Scientist: How does an antibody grip a patch where arginines crowd against acidic residues, with a helix bearing a tyrosine alongside? Our target is an XRE family transcriptional regulator from Delftia, possibly just one domain of it.

Target sequence: MNPFKLFFCELDRRGRAEFAERCGTTPGLLSKLVYGGGKVELGLADVMVALGGGRFSLDALPLTERARFQNEARSIGHGRCA

Starting antibody Fv: VH: EVKLEESGGGLVQPGGSMKLSCATSGFTFSDFYMDWVRQSPEKGLEWVAEIELKDEFYATYYAESVKGRFTISRDDSKRRVYLQMNTLRAEDTGIYYCTGEDDKHDAGIYWGQGTLVTVSA VL: DVVMTQTPLSLPVSLGNQASISCRSSQSLLRENGKTFLHWYLQKPGQSPKLLIYKVSNRYSGVPDRFSGSGSGTDFTLKISRVEAEDLGVYFCSQDSKGSPTFGSGTKLEIK

Computed backbone of the complex, before any changes:
């Protein structure tokens, strides 16, 4: 199972609302990422990972095409690691 | 004025089925989490089910005692919530209330007047 | 499930006197964001429960200021400063802070 979906489904309604608030988004947007084929921009994705407590990483999130390119661009200097 | 009005209760035999309806008005229904709560002399007030918002994909949750037997649903265009109850048992007897709470919890929690369901052998 | 324990189960009171009803939860109702979803209802005979106090201490619209709620964590109190005849009935606490919503067993407020 996708780690972000697992994290989301383990929260109760109030926990989902609290996580959304801390991330600066809504429970509906989070539901769209899990169920509705939604995509997330890099800024919000980074905040979600930072606040997720190690339960999921950026690669578990459905990034927009622009977010994917931006993430690749910032990783170029590190892409030569083993 | 906020109104929640349950209907569909009555007498049913164990193993039978019944569908409750709750008609609502006076608030923006699509913004409200809707629940069913029942009341009996033996168990008091007992939460039964909840249905979440359209943009939360109408996610549903059930008390363990009713899981697999009851189905909550909503029709936002009609401002109604429903409870389909299958495989009814004597312990399901009670007054069933629909309740509503907006996503901000600033308007409070609204209750209907209730509809009586009697499951009798 | 969170168990909600109310005391007393029956509370005889003289009109004009103060009444105090306790509600205790089996685990803390405090959420990480500082909110506590503990509510109080009054049910009069033949009626549905009516909301009095939400989120510990907030009076619902139309509720007289002689009703007040307080508490935190696991221990909550509803006070009625001067009981009137219209206040008689059964009082319930409820929580929807942790897990599934749960309710106390009720406190019947009655004339001494």
């Amino acid at each position: 199972m996708n780690p972000f979906k697992l994290f989301f489904c383990e929260l109760d309604r109030r926990g989902r609302a609290e996580f959304a608030e801390r991330c600066g988004t809504t429970p509906g947007l989070l539901s769209k990422l899990v169920y509705g084929g939604g995509k997330v921009e890099l800024g919000l994705a980074d905040v979600m990972v930072a606040l997720g407590g190690g339960r999921f990483s950026l690669d578990a999130l459905p990034l927009t095409e622009r977010a994917r390119f931006q993430n690749e661009a910032r990783s170029i200097g590190h892409g030569r690691c083993a | 004025e906020v109104k929640l009005e349950e209907s569909g209760g009555g007498l049913v035999q164990p193993g039978g089925s019944m569908k409750l309806s709750c008609a609502t008005s006076g608030f923006t229904f699509s913004d409200f989490y809707m629940d069913w709560v029942r009341q009996s002399p033996e168990k008091g007030l007992e939460w039964v089910a909840e249905i979440e918002l359209k943009d939360e994909f109408y996610a549903t949750y059930y008390a363990e005692s009713v899981k697999g037997r009851f189905t909550i649903s909503r029709d936002d265009s009609k401002r109604r919530v429903y409870l389909q109850m299958n495989t009814l048992r004597a312990e399901d007897t009670g007054i069933y209330y629909c309740t509503g709470e907006d996503d901000k919890h600033d308007a409070g929690i609204y209750w209907g007047q209730g509809t009586l369901v009697t499951v009798s052998a | 499930d969170v168990v909600m324990t109310q005391t007393p189960l029956s509370l005889p009171v003289s009109l004009g006197n103060q009444a105090s009803i306790s509600c205790r939860s089996s685990q803390s109702l405090l959420r990480e964001n500082g909110k506590t979803f503990l509510h109080w209802y009054l049910q009069k005979p033949g009626q549905s429960p009516k909301l009095l106090i939400y989120k510990v201490s907030n009076r619902y619209s139309g509720v007289p200021d002689r009703f007040s709620g307080s508490g935190s964590g696991t221990d909550f109190t509803l006070k009625i400063s001067r009981v009137e005849a219209e206040d008689l009935g059964v009082y319930f606490c409820s929580q929807d802070s942790k897990g599934s919503p749960t309710f106390g067993s009720g406190t019947k407020l009655e004339i001494k």

Colleague: It has to accommodate both charges and fit the surface between them. Every structure and binding effect here is predicted by computation, not measured. Numbering is sequential along each chain. Antibody residues are marked heavy or light, and unmarked ones belong to the target. Each variant is built on, and compared with, the best design so far, the incumbent.

Scientist: Take heavy p.Tyr33Phe + light p.Arg31Ile. The tyrosine rests against Arg13, while the arginine forms salt bridges with Asp12 and Glu18 and touches Arg14.

Colleague: That is a large predicted loss, and no reliable complex emerges. Removing a hydroxyl and putting a hydrocarbon among charges could each be costly, but their effects can't be separated.

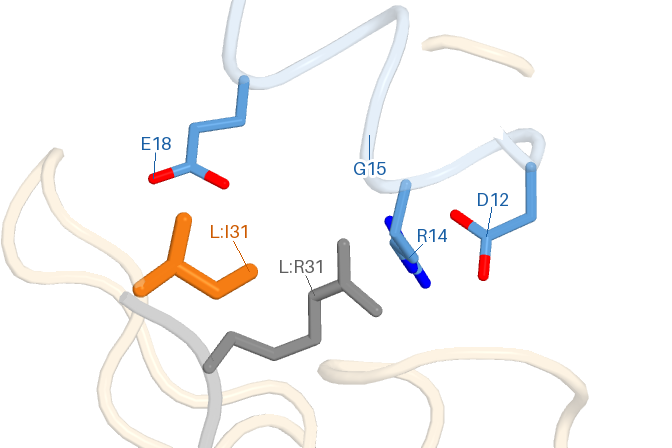
Light p.Arg31Ile near Asp12, Arg14 and Glu18, with the old side chain gray, the new one orange and target residues blue. Throughout, dashed lines are the polar contacts of just the one model drawn; the text follows the consensus of the predictions, so the two can differ.

Scientist: What about heavy p.Glu52Ser + p.Phe57Gly? The glutamate touches Arg13 and pairs with Arg16, and the ring covers Ser31, Lys32, Tyr35 and Gly36.

Colleague: It ranks worse. Heavy Ser52 makes no lasting contact, and heavy Gly57 only grazes Gly28. Heavy Asp103 picks up salt bridges to Arg13 and Arg14, apparently too little to repay the lost surface.

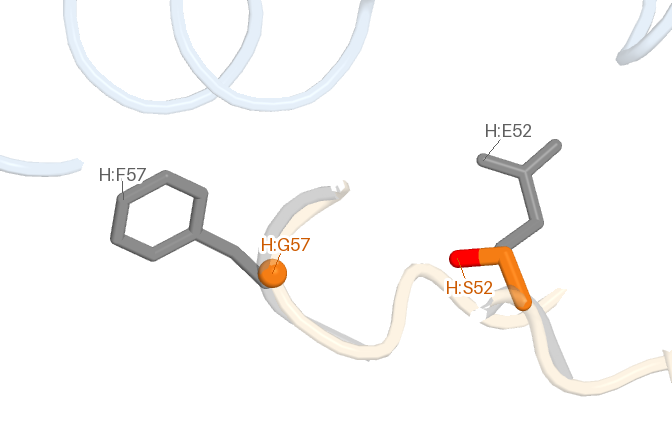
Heavy p.Glu52Ser + p.Phe57Gly, with the old binder laid onto the new pose and no target residue close enough to draw.

Scientist: And light p.Arg31Tyr + p.Asp96Arg? The arginine bridges to Asp12 and Glu18; the aspartate holds Arg14 by a salt bridge and a backbone hydrogen bond.

Colleague: The pair is predicted to be severely damaging, leaving the binding position uncertain. A positive charge facing Arg14 probably repels it, though the tyrosine may contribute.

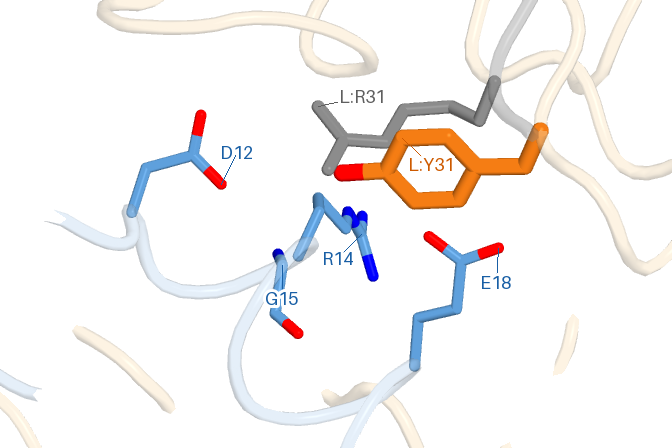
Light p.Arg31Tyr beside Asp12, Arg14 and Glu18.

Scientist: In heavy p.Asp55Thr + light p.Ser97Glu, the aspartate lies against Gly28, and the serine just brushes Asp12 and Arg14.

Colleague: Those changes are predicted to be neutral, so the incumbent stays. Heavy Thr55 skims Gly28 and Ser31, and light Glu97 remains marginal. Both positions seem peripheral.

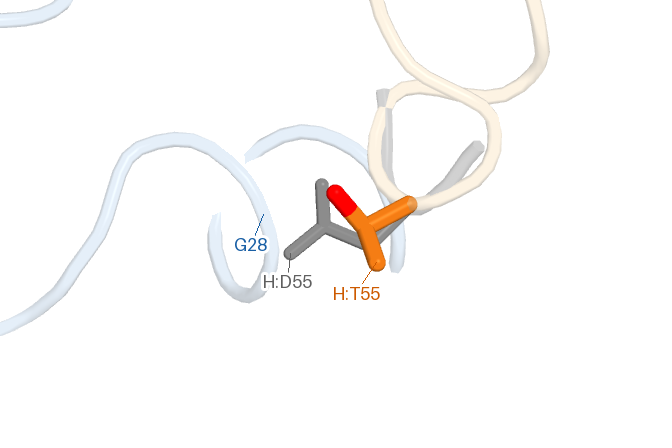
Heavy p.Asp55Thr next to Gly28.

Scientist: How does light p.Phe37Ile + p.Asp96Asn fare? The ring lies against Arg14, and the acid pairs with it.

Colleague: It ranks far worse, with no dependable docking. Arg14 would lose a flat aromatic neighbor and a countercharge together, which may be too much at once.

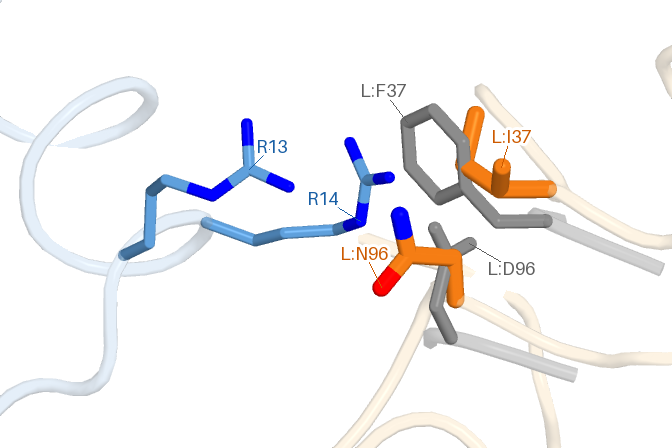
Light p.Phe37Ile + p.Asp96Asn near Arg13 and Arg14, with the variant laid onto the earlier design's pose.

Scientist: Consider heavy p.Phe57Tyr + p.Ala59Asp. The phenylalanine spans Ser31, Lys32, Tyr35 and Gly36, while the alanine has no consistent partner.

Colleague: This is a predicted gain and becomes the incumbent. Heavy Tyr57 covers the same residues. Heavy Asp59 forms a salt bridge with Arg16 and both touches and hydrogen-bonds to Tyr35, while heavy Asp103 engages Arg13 and Arg14. Giving an idle position polar partners is the likely benefit, although neither change is isolated.

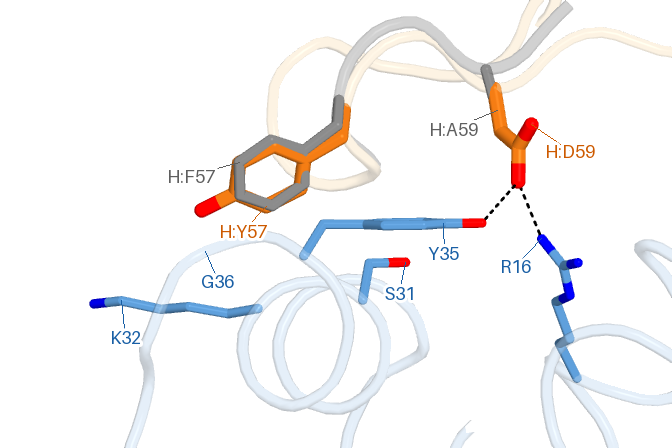
Heavy p.Phe57Tyr + p.Ala59Asp with Arg16, Ser31, Lys32, Tyr35 and Gly36.

Scientist: Then heavy p.Glu56Ser + p.Tyr57Gly? The glutamate leans on Pro27, and the tyrosine covers that same helical patch.

Colleague: They are predicted to destabilize the complex greatly, and the antibody finds no convincing placement. Such small residues presumably leave the helix uncovered.

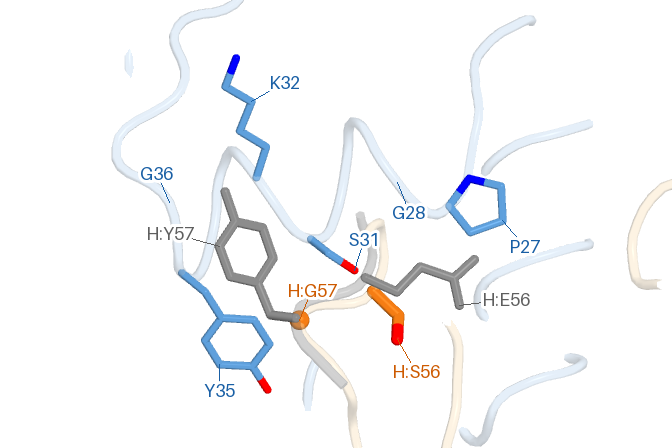
Heavy p.Glu56Ser + p.Tyr57Gly near Pro27, Ser31, Lys32 and Tyr35, with the variant laid onto the earlier design's pose.

Scientist: What of light p.Arg31Asn + p.Asp96Ser + p.Ser100Pro? The arginine pairs with Asp12 and Glu18, the aspartate with Arg14, and the serine has no stable contact.

Colleague: The combination is predicted to be beneficial, and all three changes carry forward. Light Asn31 sits against Glu18, light Ser96 hydrogen-bonds to Arg14, and light Pro100 grazes Asp12. Nearby, light Asn33 gains hydrogen bonds to Glu21 and the Glu18 backbone, and light Lys35 pairs with Glu21. Perhaps a smaller residue at light 31 lets its loop settle along the helix, offsetting the surrendered salt bridges.

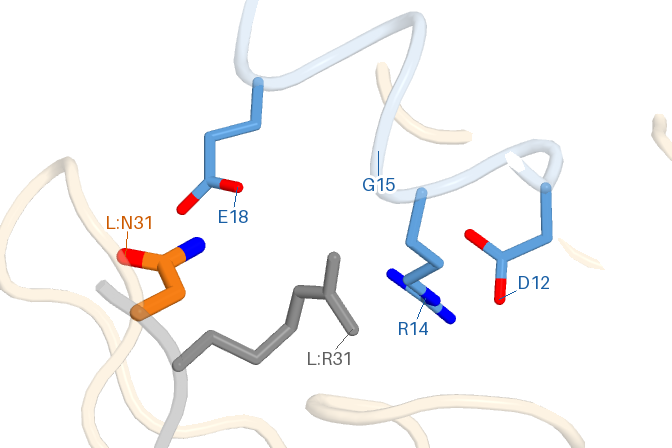
Light p.Arg31Asn beside Asp12, Arg14 and Glu18.

Scientist: Now heavy p.Glu101Leu + light p.Ser96Gly. The glutamate bridges to both Arg13 and Arg14, and the serine hydrogen-bonds to Arg14.

Colleague: Here there is a predicted loss. Heavy Leu101 hardly reaches the arginines, and light Gly96 keeps only the backbone hydrogen bond. Heavy Asp106 steps in as heavy Asp103 lets go, but the arginines probably remain less well satisfied.

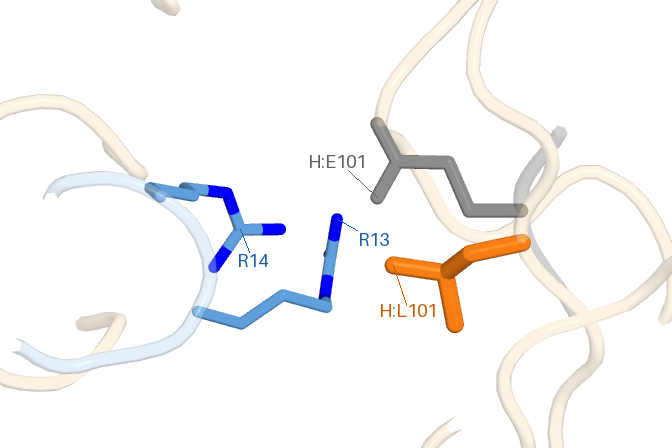
Heavy p.Glu101Leu by Arg13 and Arg14.

Scientist: Suppose we take heavy p.Tyr57Phe + p.Asp59Ala. The tyrosine covers the helix, and the aspartate links Arg16 with Tyr35.

Colleague: That reversion is predicted to be highly deleterious, with no trustworthy arrangement of the complex. It supports the value of the pair, plausibly through the aspartate's polar bonds.

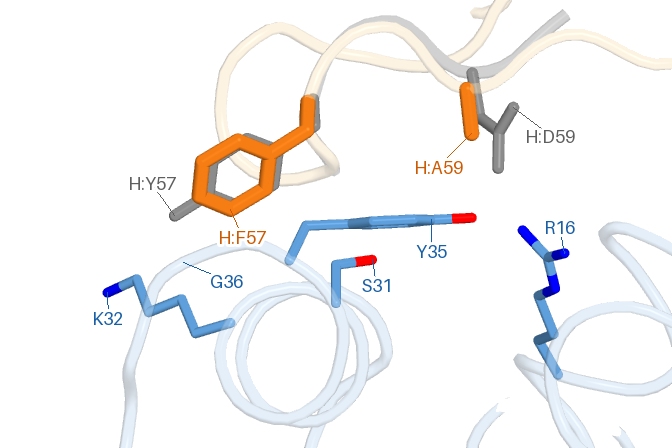
Heavy p.Tyr57Phe + p.Asp59Ala with Arg16, Ser31, Lys32 and Tyr35.

Scientist: How about heavy p.Tyr33Trp + light p.Glu32Gln + p.Lys35His? The tyrosine meets Arg13, the glutamate brushes Glu18 and Arg22, and the lysine pairs with Glu21.

Colleague: A large predicted loss follows, and the docking is unresolved. Tryptophan might crowd Arg13, and histidine is a short, mostly uncharged substitute for lysine, but no contacts are available to test either idea.

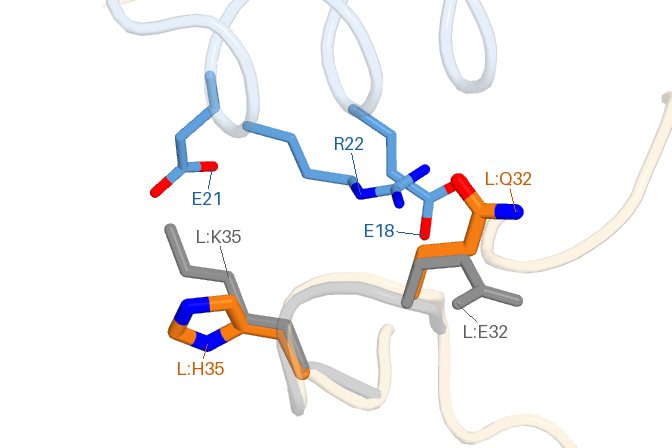
Light p.Glu32Gln + p.Lys35His near Glu18, Glu21 and Arg22, with the variant laid onto the earlier design's pose.

Scientist: And heavy p.Glu52Leu + light p.Ser96Asp? The glutamate touches Arg13 and pairs with Arg16; the serine hydrogen-bonds to Arg14.

Colleague: This variant ranks better and takes over as incumbent. Light Asp96 restores the salt bridge to Arg14, and heavy Leu52 keeps contact with Arg13. Heavy Tyr61 shifts a hydrogen bond from the backbone of Arg13 to that of Leu11. With heavy Asp59 already serving Arg16, a second acid may be dispensable, while leucine suits an arginine's hydrocarbon stem.

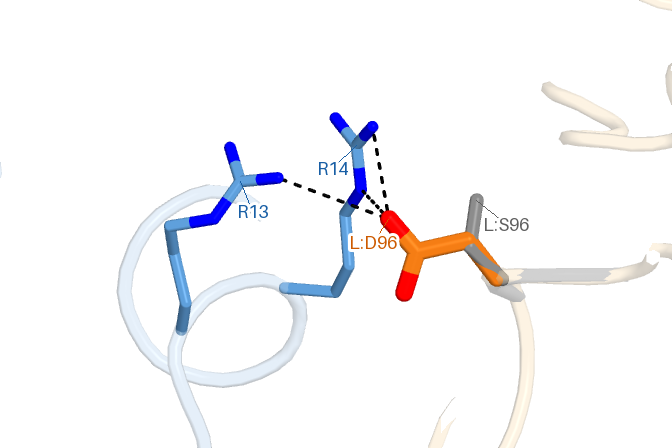
Light p.Ser96Asp with Arg13 and Arg14.

Scientist: Take heavy p.Tyr57Ser + light p.Asn31Asp + p.Gly99Arg. The tyrosine spans Ser31, Lys32, Tyr35 and Gly36, the asparagine touches Glu18, and the glycine skims Asp12.

Colleague: Together they are predicted to be very damaging. Light Arg99 gains a salt bridge to Asp12, but heavy Ser57 retains only Tyr35. Light Asp31 and light Glu32 both bring negative charge close to Glu18, and the latter loses its pairing with Arg22. Repulsion and lost coverage probably outweigh the new bridge.

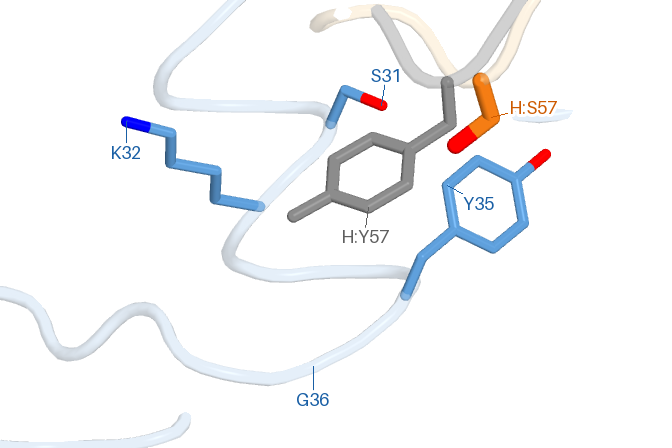
Heavy p.Tyr57Ser facing Ser31, Lys32, Tyr35 and Gly36.

Scientist: What happens with heavy p.Tyr57Gly + p.Asp59Ala + light p.Glu32Ser? The tyrosine covers the helix, the aspartate holds Arg16 and Tyr35, and the glutamate pairs with Arg22.

Colleague: It ranks much worse. Heavy Gly57 merely brushes Ser31, and heavy Ala59 scarcely reaches Arg16. Light Ser32 hydrogen-bonds to Glu18, but light Asn33 releases Glu18 and Arg22. Both flanks of the interface appear to loosen.

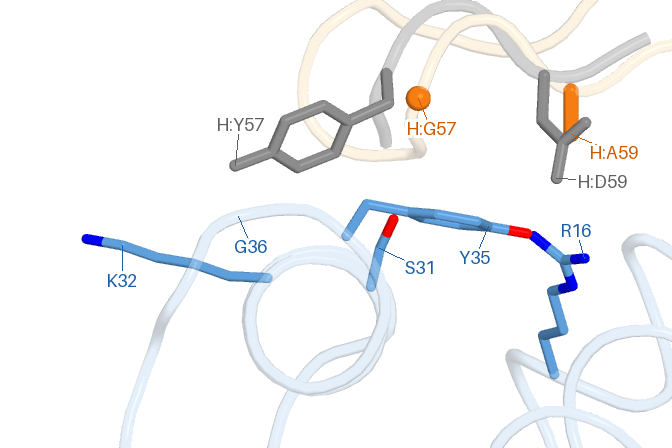
Heavy p.Tyr57Gly + p.Asp59Ala near Arg16, Ser31, Lys32 and Tyr35.

Scientist: In light p.Phe37Leu + p.Gly99Ser, the ring rests against Arg14 and the glycine grazes Asp12.

Colleague: These are predicted to destabilize the complex substantially. Light Ser99 hydrogen-bonds to Asp12 and Arg14, yet light Leu37 falls out of contact, and Arg14 swaps heavy Glu101 for heavy Glu50. The ring may help position that arginine.

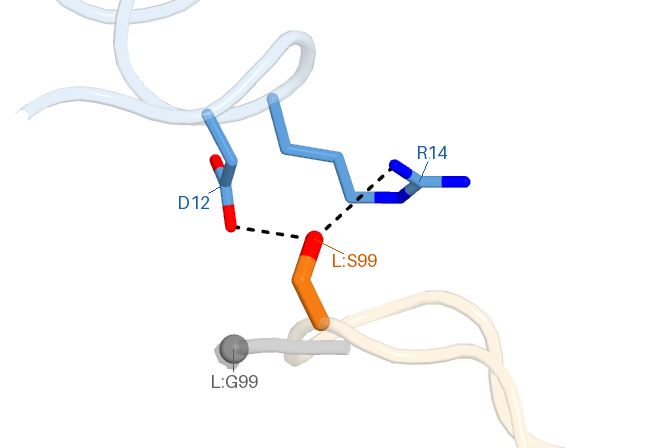
Light p.Gly99Ser beside Asp12 and Arg14.

Scientist: What about heavy p.Asp55Gly + p.Glu101Gln + light p.Glu32Asp? The aspartate skims Gly28 and Ser31, the heavy glutamate bridges to Arg13 and Arg14, and the light one pairs with Arg22.

Colleague: The set is predicted to be deleterious. Heavy Gly55 stays marginal, and light Asp32 keeps its bridge, though light Asn33 loses some grip. Heavy Gln101 offers the arginines hydrogen bonds without a countercharge. As with leucine there, the missing charge is a plausible cause.

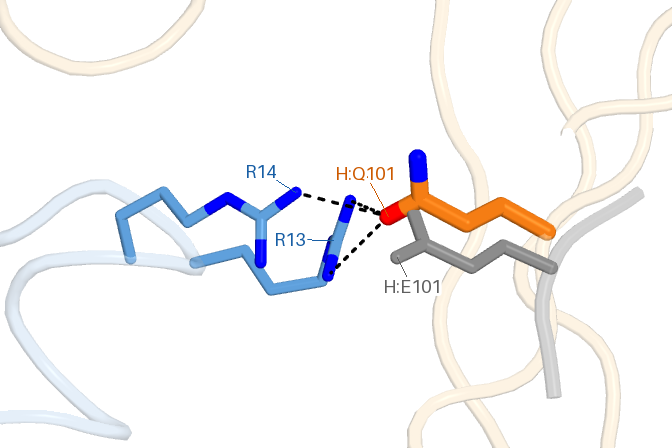
Heavy p.Glu101Gln with Arg13 and Arg14.

Scientist: Consider heavy p.Leu52Glu + p.Tyr57Phe + p.Asp59Ala. The leucine touches Arg13, the tyrosine covers the helix, and the aspartate engages Arg16 and Tyr35.

Colleague: That brings a large predicted loss. Heavy Glu52 touches Arg13 without regaining its bridge to Arg16, which heavy Ala59 hardly reaches, and heavy Glu101 loses its pairing with Arg13. Since heavy Phe57 preserves the ring's contacts, suspicion falls more on the missing aspartate than on the hydroxyl.

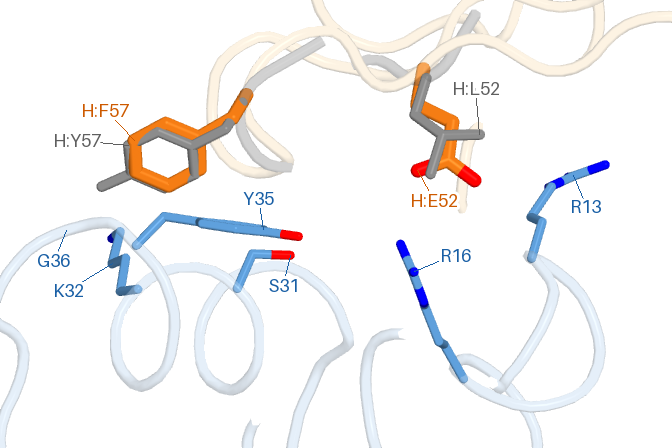
Heavy p.Leu52Glu + p.Tyr57Phe near Arg13, Arg16, Ser31, Lys32 and Tyr35.

Scientist: And light p.Phe37Leu + p.Gly99Ala? Again the ring lies against Arg14, with the glycine just brushing Asp12.

Colleague: This ranks far worse. Light Ala99 contacts Asp12, light Leu37 only skims Arg14, and heavy Glu50 again pairs with that arginine. Losing the ring is a likely cause, but both leucine variants also replace the glycine, which may itself matter.

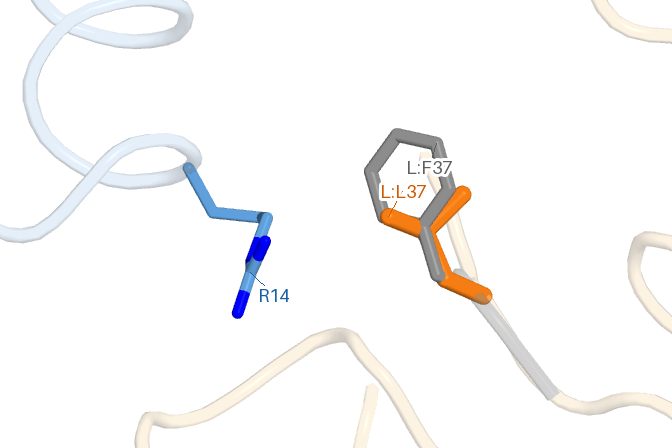
Light p.Phe37Leu next to Arg14.

Scientist: Which design comes out best overall?

Colleague: The one carrying heavy p.Glu52Leu + p.Phe57Tyr + p.Ala59Asp and light p.Arg31Asn + p.Ser100Pro, with light Asp96 back as it began. It ranks far better than the start, and its interface is confidently predicted.

Final sequences: VH: EVKLEESGGGLVQPGGSMKLSCATSGFTFSDFYMDWVRQSPEKGLEWVAEILLKDEYYDTYYAESVKGRFTISRDDSKRRVYLQMNTLRAEDTGIYYCTGEDDKHDAGIYWGQGTLVTVSA VL: DVVMTQTPLSLPVSLGNQASISCRSSQSLLNENGKTFLHWYLQKPGQSPKLLIYKVSNRYSGVPDRFSGSGSGTDFTLKISRVEAEDLGVYFCSQDSKGPPTFGSGTKLEIK

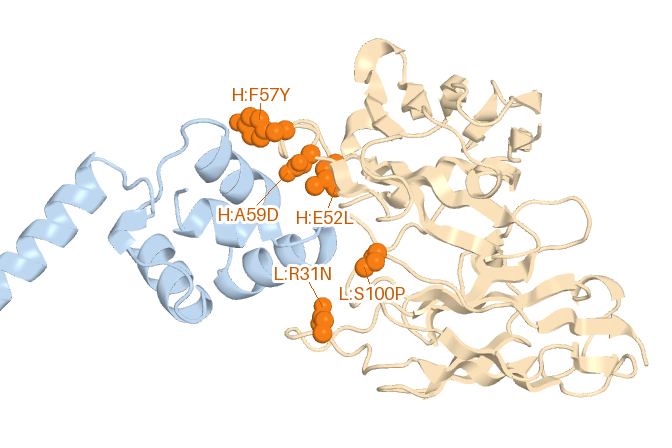
The whole final complex, with the target pale blue, the binder pale orange and side chains that differ from the start as orange spheres.

Scientist: So what does this target want from a binder?

Colleague: The predictions favor acids and supporting surfaces around its arginines. Heavy Glu50, heavy Glu101 and light Asp96 supply charge to Arg13 and Arg14, although serine can serve at light 96. Heavy Tyr33 and heavy Leu52 lie against Arg13, and light Phe37 against Arg14. Heavy Asp59 ties Arg16 to Tyr35, with framework heavy Tyr61 also bonding to Arg16. The patch from Ser31 to Gly36 suits an aromatic ring at heavy 57.

On the other flank, the predictions favor a compact, neutral, polar residue at light 31 beside Glu18, an acid at light 32 for Arg22, and light Asn33 and light Lys35 for Glu21. They argue against shrinking heavy 57, neutralizing heavy 59 or heavy 101, replacing the ring at light 37, and placing like charges beside Arg14 or Glu18. Because every variant combines changes, these preferences for individual positions remain inferences.